# Sequence changes in a minibinder against a bacterial monooxygenase

The target is an antibiotic biosynthesis monooxygenase from Sphingomonadales.

Target sequence: MAKIVISAQIDLDPAKRDEALRTAQPWIDGALSQPGCIHYDWSADLNNPSRVNVFEEWESEESLAAHFAGPQYAGMLGHIGQSGLIGAVSRKYRVDAEGPVYGDDGKPTEKFG

Starting minibinder sequence: DDEEEEEEAAAKKAKELYQYALEDEDFKELLKEALKILLKIARKNDFAQFLIQVVRVMVEEKGYDFEEFLEEVQ

This is the structural model for those sequences.
Amino acid sequence: MAKIVISAQIDLDPAKRDEALRTAQPWIDGALSQPGCIHYDWSADLNNPSRVNVFEEWESEESLAAHFAGPQYAGMLGHIGQSGLIGAVSRKYRVDAEGPVYGDDGKPTEKFG
Amino acid sequence: DDEEEEEEAAAKKAKELYQYALEDEDFKELLKEALKILLKIARKNDFAQFLIQVVRVMVEEKGYDFEEFLEEVQ
Repeated sequence: MAKIVISAQIDLDPAKRDEALRTAQPWIDGALSQPGCIHYDWSADLNNPSRVNVFEEWESEESLAAHFAGPQYAGMLGHIGQSGLIGAVSRKYRVDAEGPVYGDDGKPTEKFG
Repeated sequence: DDEEEEEEAAAKKAKELYQYALEDEDFKELLKEALKILLKIARKNDFAQFLIQVVRVMVEEKGYDFEEFLEEVQ
């Protein structure tokens, strides 16, 4: 089963962003408890007061589909929609290879395997 | 280009409509208007795609069938 990675940028009213993220913790915790969730990270961008950077990692398309159909995804969307939502872009990637950034010699490498 | 700017303006208008719906008990017509706009641009606009899902959540939270809303605006 191929892992799925999601990278997203969500823009909120800068006056509301920090509180929206602080109060989003129940849905973040809920998503992390869902089967197949490896990472679920919603972070404030210090260089852009509107920006939330989102990183997710899921074990499979099946686990991501269950998330999209489930209450944590719906709850977060409702929360964000009420929190001064300005914009959103997202991309998903199907992982065909993964590996460490640094090789056995400790040097960074762009190669896999 | 001019098409991208028009799509961004349309998305902003749809956002305004759903924000009014957050505060209006008779939200159905506002959400239907927002959906009409979003569906026209959704193939090319990531925010519109996301906002359609926000609208779905709102409709379903009020106990309505989102697929029925979609049929009424298409």

Nothing here comes from a binding experiment: every structure and every outcome is a computed prediction.

1. The first step, Q53W, replaces a glutamine in the binder's third helix. The starting design has no reliable placement on the target, so Gln53 has no known partners. How does Q53W change predicted affinity? It lowers it. The variant cannot be placed reliably either, so contacts offer no explanation. The starting design remains the incumbent, the best design so far.

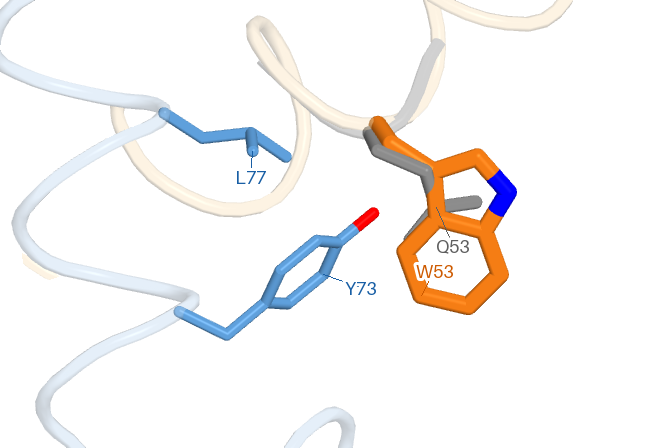
Q53W with target Tyr73 and Leu77, showing the old side chain in gray, the new one in orange and the target's residues in blue. The close-ups each come from a single predicted structure, whose polar contacts are dashed; a bond that most other predictions lack is treated as absent in the text.

2. F47A trims binder Phe47, also in helix 3, to a methyl group. In what direction, if any, would it move modelled binding? Downward, and the substitution is dropped. Losing a large hydrophobic surface may be the cost, though neither design docks clearly enough to tell.

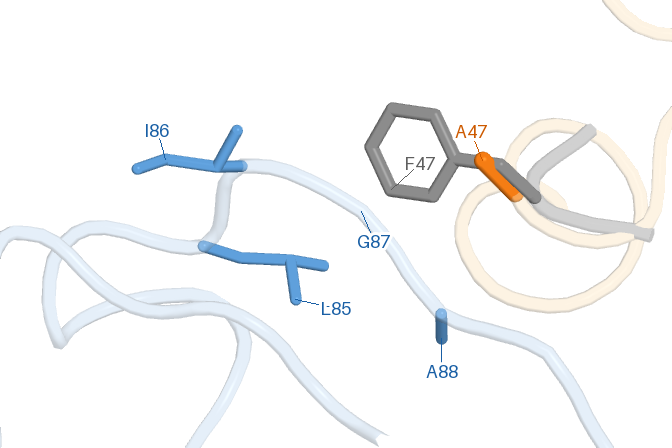
F47A with target Leu85, Ile86, Gly87 and Ala88.

3. Y18W+F47M+L51N enlarges binder Tyr18 in helix 1, while in helix 3 it removes the ring of Phe47 and makes Leu51 polar. If we make these substitutions, do we lose affinity? Yes, predicted affinity falls, and the incumbent stays. With simultaneous changes and no dependable complex, no single substitution can be blamed.

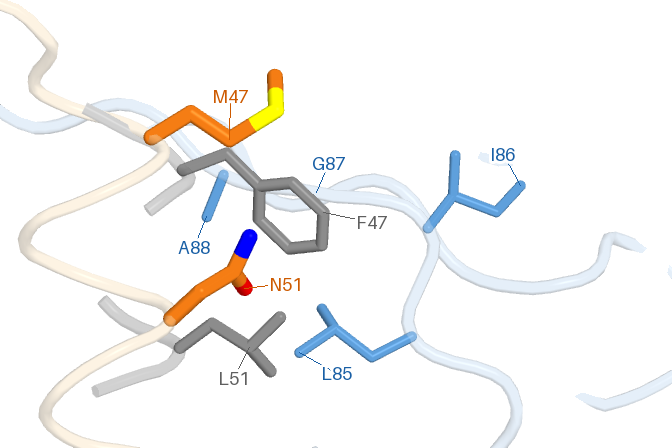
F47M+L51N with target Leu85, Ile86, Gly87 and Ala88.

4. R56I exchanges the binder's positively charged Arg56, in helix 3, for a branched hydrophobic residue. In the computational model, does it tighten or loosen the complex? Neither, to any clear degree. The binder's position remains uncertain, and the substitution is left behind.

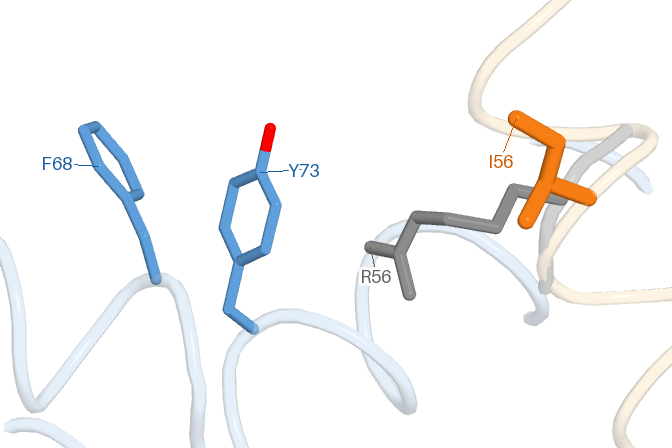
R56I with target Phe68 and Tyr73.

5. Q19N+D46Y shortens binder Gln19 in helix 1 and puts an aromatic ring in place of Asp46 in helix 3. How does the pair change affinity for the target? The prediction is a drop, so the incumbent stands. There are still no trustworthy contacts from which to infer a cause.

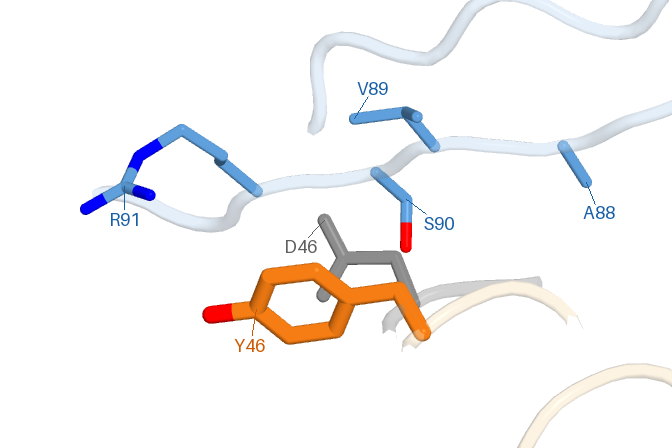
D46Y with target Ala88, Val89, Ser90 and Arg91.

6. L22Y turns binder Leu22, in helix 1, into a larger aromatic residue. Which way, if any, would it move predicted binding? It stays about where it was. The ring does not settle the binder into a defined position, and leucine is retained.

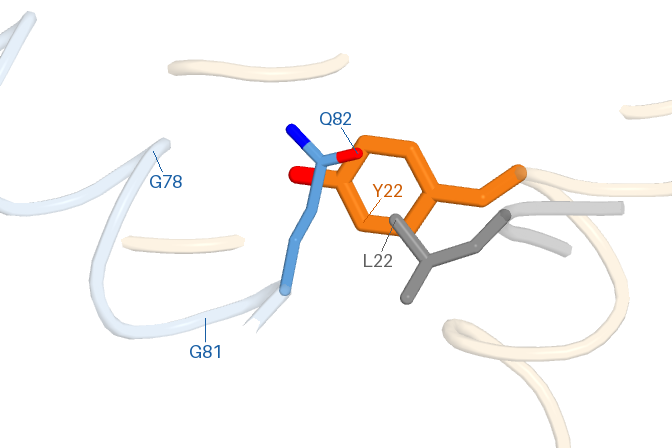
L22Y with target Gly78, Gly81 and Gln82.

7. K28E reverses the charge of binder Lys28 in helix 2, whose partners are unknown in the undocked incumbent. If we make it, do we lose affinity? No, the model predicts a large gain, and this design becomes the incumbent. The binder now has a credible position on the target, yet Glu28 makes no consistent contact with it. The effect is presumably indirect, perhaps through the binder's overall charge or the way its helices sit together.

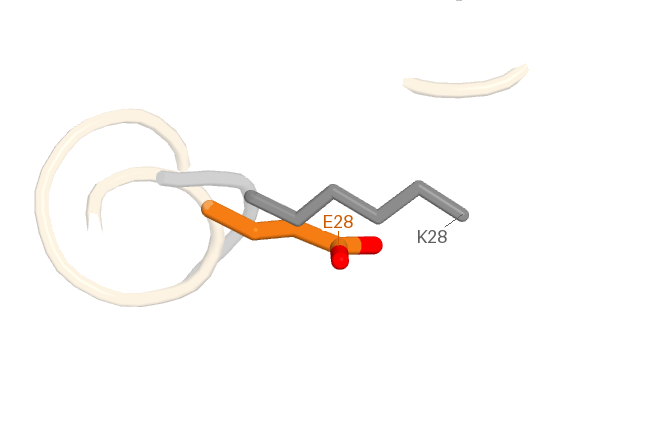
K28E, with no target residue near enough to draw.

8. E7V+R56K+E61Q alters binder helices 1 and 3. Glu7 and Arg56 have no regular target partners, while Glu61 grazes target Gly78 and Gln82. Does this step tighten or loosen the modelled complex? It tightens it, and all three substitutions carry forward. Val7 and Lys56 also lack regular partners, and Gln61 brushes the same target residues plus Ala74. A neutral amide may suit this uncharged stretch of target helix better than a carboxylate, but the gain belongs to the group.

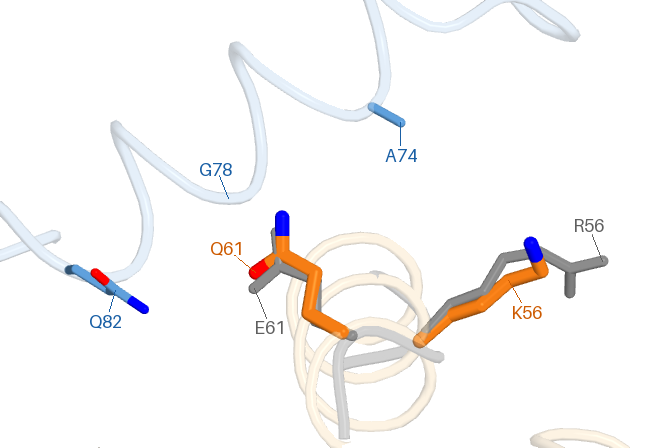
E61Q+R56K with target Ala74, Gly78 and Gln82.

9. M58L replaces binder Met58, a helix 3 residue with no lasting hold on the target. How does it change computed affinity? It leaves it roughly unchanged, so methionine stays. Leu58 does rest against target Gly78 and Gln82, which shows that an added contact need not improve a design.

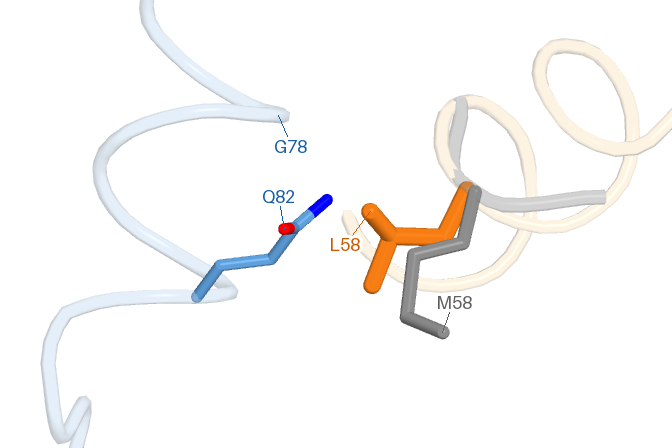
M58L with target Gly78 and Gln82.

10. D46Y+F47M+V54I reworks binder helix 3. Asp46 skims target Ala88 and Val89, Phe47 lies across target Leu85, Ile86, Gly87 and Ala88, and Val54 sits against target Leu77. In what direction would this step move predicted binding? Downward, and it is discarded. Tyr46 presses against target Ala88, Val89 and Ser90, hydrogen bonding to the serine, and Ile54 adds target Gly81. Met47, however, keeps only Leu85 and Gly87, while binder Lys15 trades its packing against target Ile86 for a hydrogen bond to that residue's backbone. Losing the ring's broad coverage may outweigh the additions, though this step does not isolate that change.

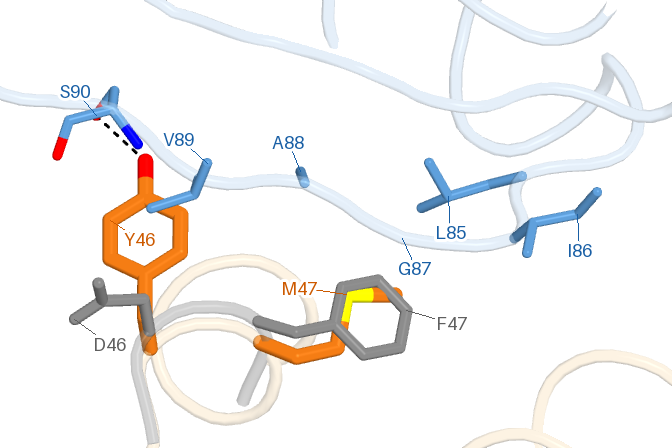
F47M+D46Y with the target stretch from Leu85 to Ser90.

11. L51I swaps binder Leu51, which only brushes target Leu85 from helix 3, for its isomer. Do we lose affinity? Yes, predicted affinity falls sharply, and leucine stays. Ile51 actually makes fuller contact with Leu85, so the contacts do not explain the loss. Isoleucine branches closer to the backbone and may disturb the helix or its packing. Asparagine, tried here alongside other substitutions in step 3, is also a poorer helix former than leucine.

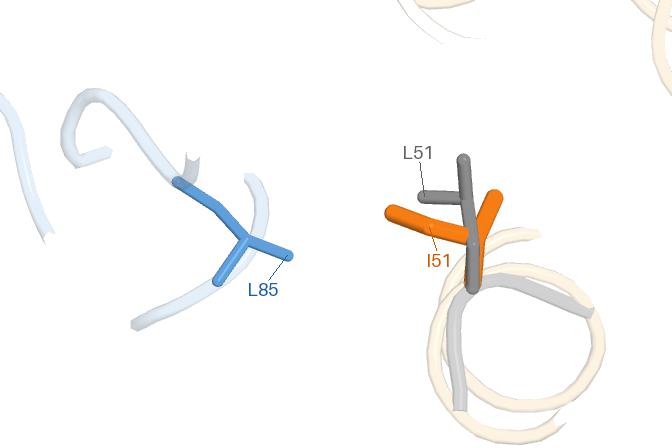
L51I with target Leu85.

12. K15L removes the charge of binder Lys15, which leans on target Ile86 from helix 1. In the model, does it tighten or loosen the complex? It tightens it, giving a new incumbent. Leu15 meets the same Ile86, so the likely advantage is chemical: a wholly nonpolar side chain can cover an isoleucine without drawing a charged group away from water.

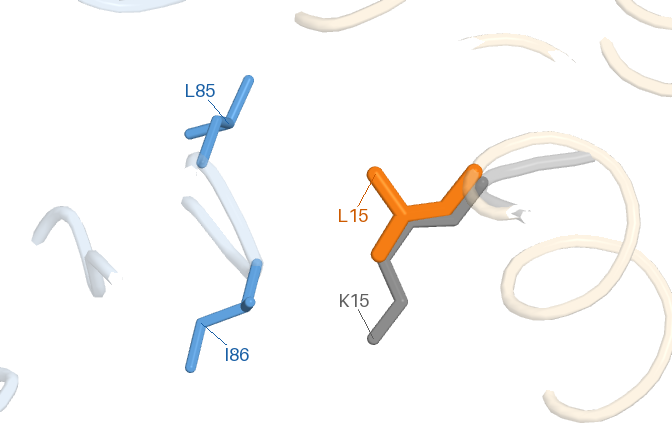
K15L with target Leu85 and Ile86.

13. F27P+F69M replaces two binder phenylalanines, Phe27 in a loop and Phe69 in helix 4, neither in regular contact with the target. How does the pair change predicted affinity? It raises it, and both are kept. The new residues also stay off the interface. Meanwhile, binder Tyr18 loses a hydrogen bond to the backbone of target Gly81, and binder Val57 loses its packing against target Leu77. The contacts therefore do not account for the gain. A stiffer loop or a repacked binder core could be responsible, but the two effects cannot be separated.

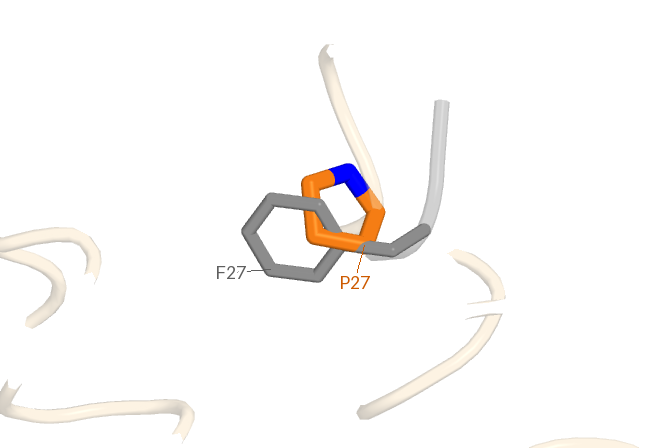
F27P, with no target residue close enough to appear.

14. Y18F removes the hydroxyl from binder Tyr18, which lies against target Gly81 from helix 1. In what direction, if any, would it move computed binding? It essentially stays put, and the incumbent keeps tyrosine. Phe18 covers the same glycine, suggesting that the ring provides the contact and the hydroxyl adds little in this design.

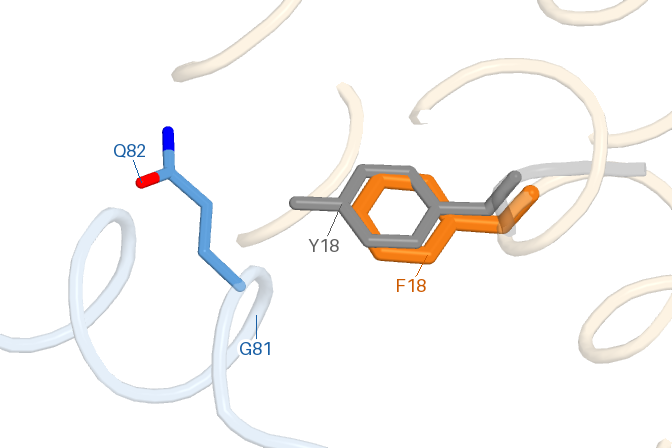
Y18F with target Gly81 and Gln82.

15. Q19E+F47R+V57A changes binder helices 1 and 3. Gln19 lightly touches target Leu85, Phe47 spans target Leu85 through Ala88, and Val57 rests on target Ala74. If we make this step, do we lose affinity? Yes, the predicted loss is large, and the incumbent holds. Glu19 still grazes Leu85, Ala57 meets target Ala74 and Leu77, and binder Val54 picks up Leu85. But Arg47 only skims target Gly87, Ala88 and Val89, and binder Asp46 loses its packing against Val89. A charged side chain probably suits this nonpolar patch poorly. That fits the other losses seen when Phe47 is replaced, though the accompanying substitutions may contribute.

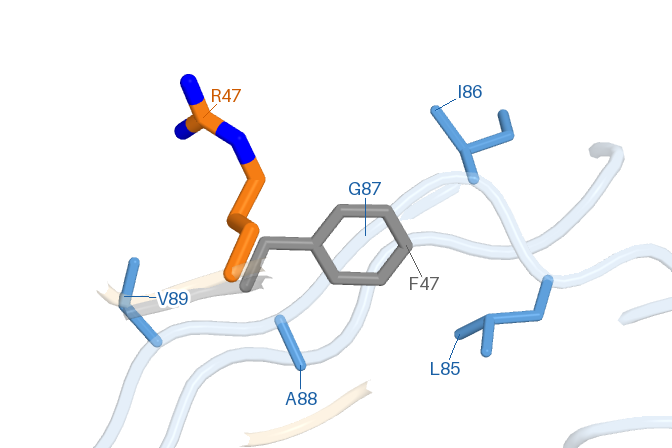
F47R with the target stretch from Leu85 to Val89.

16. M58L returns, now in an incumbent that carries K15L and F27P+F69M. Binder Met58 still has no consistent target partner. Does the substitution tighten or loosen the modelled complex? Neither; it is about the same, and methionine remains. This time Leu58 makes no lasting contact either, so the packing seen in step 9 appears to depend on the rest of the binder.

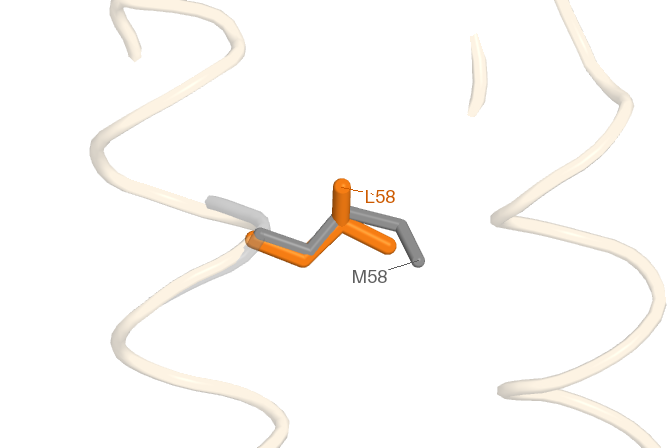
M58L, with no target residue within drawing range.

The best design overall is the incumbent from step 13. It carries E7V+K15L+F27P+K28E+R56K+E61Q+F69M, has a confidently modelled interface, and is predicted to bind far better than the start.

Final sequence: DDEEEEVEAAAKKALELYQYALEDEDPEELLKEALKILLKIARKNDFAQFLIQVVKVMVEQKGYDFEEMLEEVQ

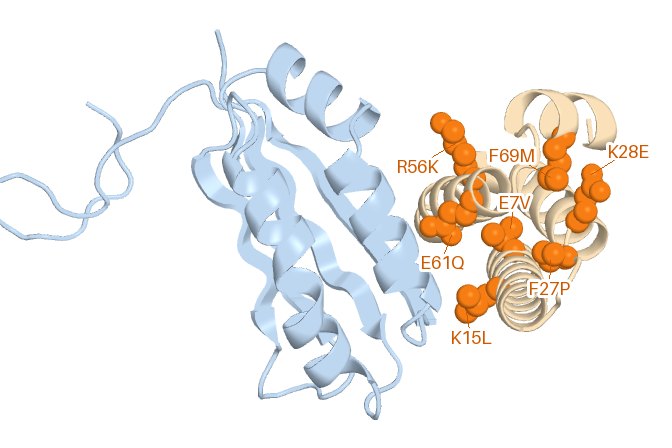
The whole final complex, with the target in pale blue, the binder in pale orange and the side chains that differ from the start as orange spheres.

The predictions favor a largely hydrophobic binding face built from helices 1 and 3. In binder helix 3, Phe47 covers target Leu85 through Ala88, and Phe50 bridges target Leu77, Leu85 and Ala88. The smaller Val54 and Val57 meet Leu77 and Ala74 on the target helix, while Asp46 rests against target Val89 and forms a salt bridge with target Arg91. Phe50 is never varied, and those last three binder residues change only in combinations, so their exact requirements are less certain.

In binder helix 1, the model prefers leucine to lysine at position 15, opposite target Ile86. It accepts either tyrosine or phenylalanine at position 18, where target Gly81 leaves room for a ring, and places Leu22 against target Gln82. Away from the interface, it strongly favors glutamate over lysine at binder position 28, and it favors E7V+R56K+E61Q and F27P+F69M as groups, although they make little or no target contact.

The predictions argue against isoleucine in place of binder Leu51, and against giving up the ring of binder Phe47: every design with alanine, methionine or arginine there fares worse than its incumbent, even when it gains contacts elsewhere.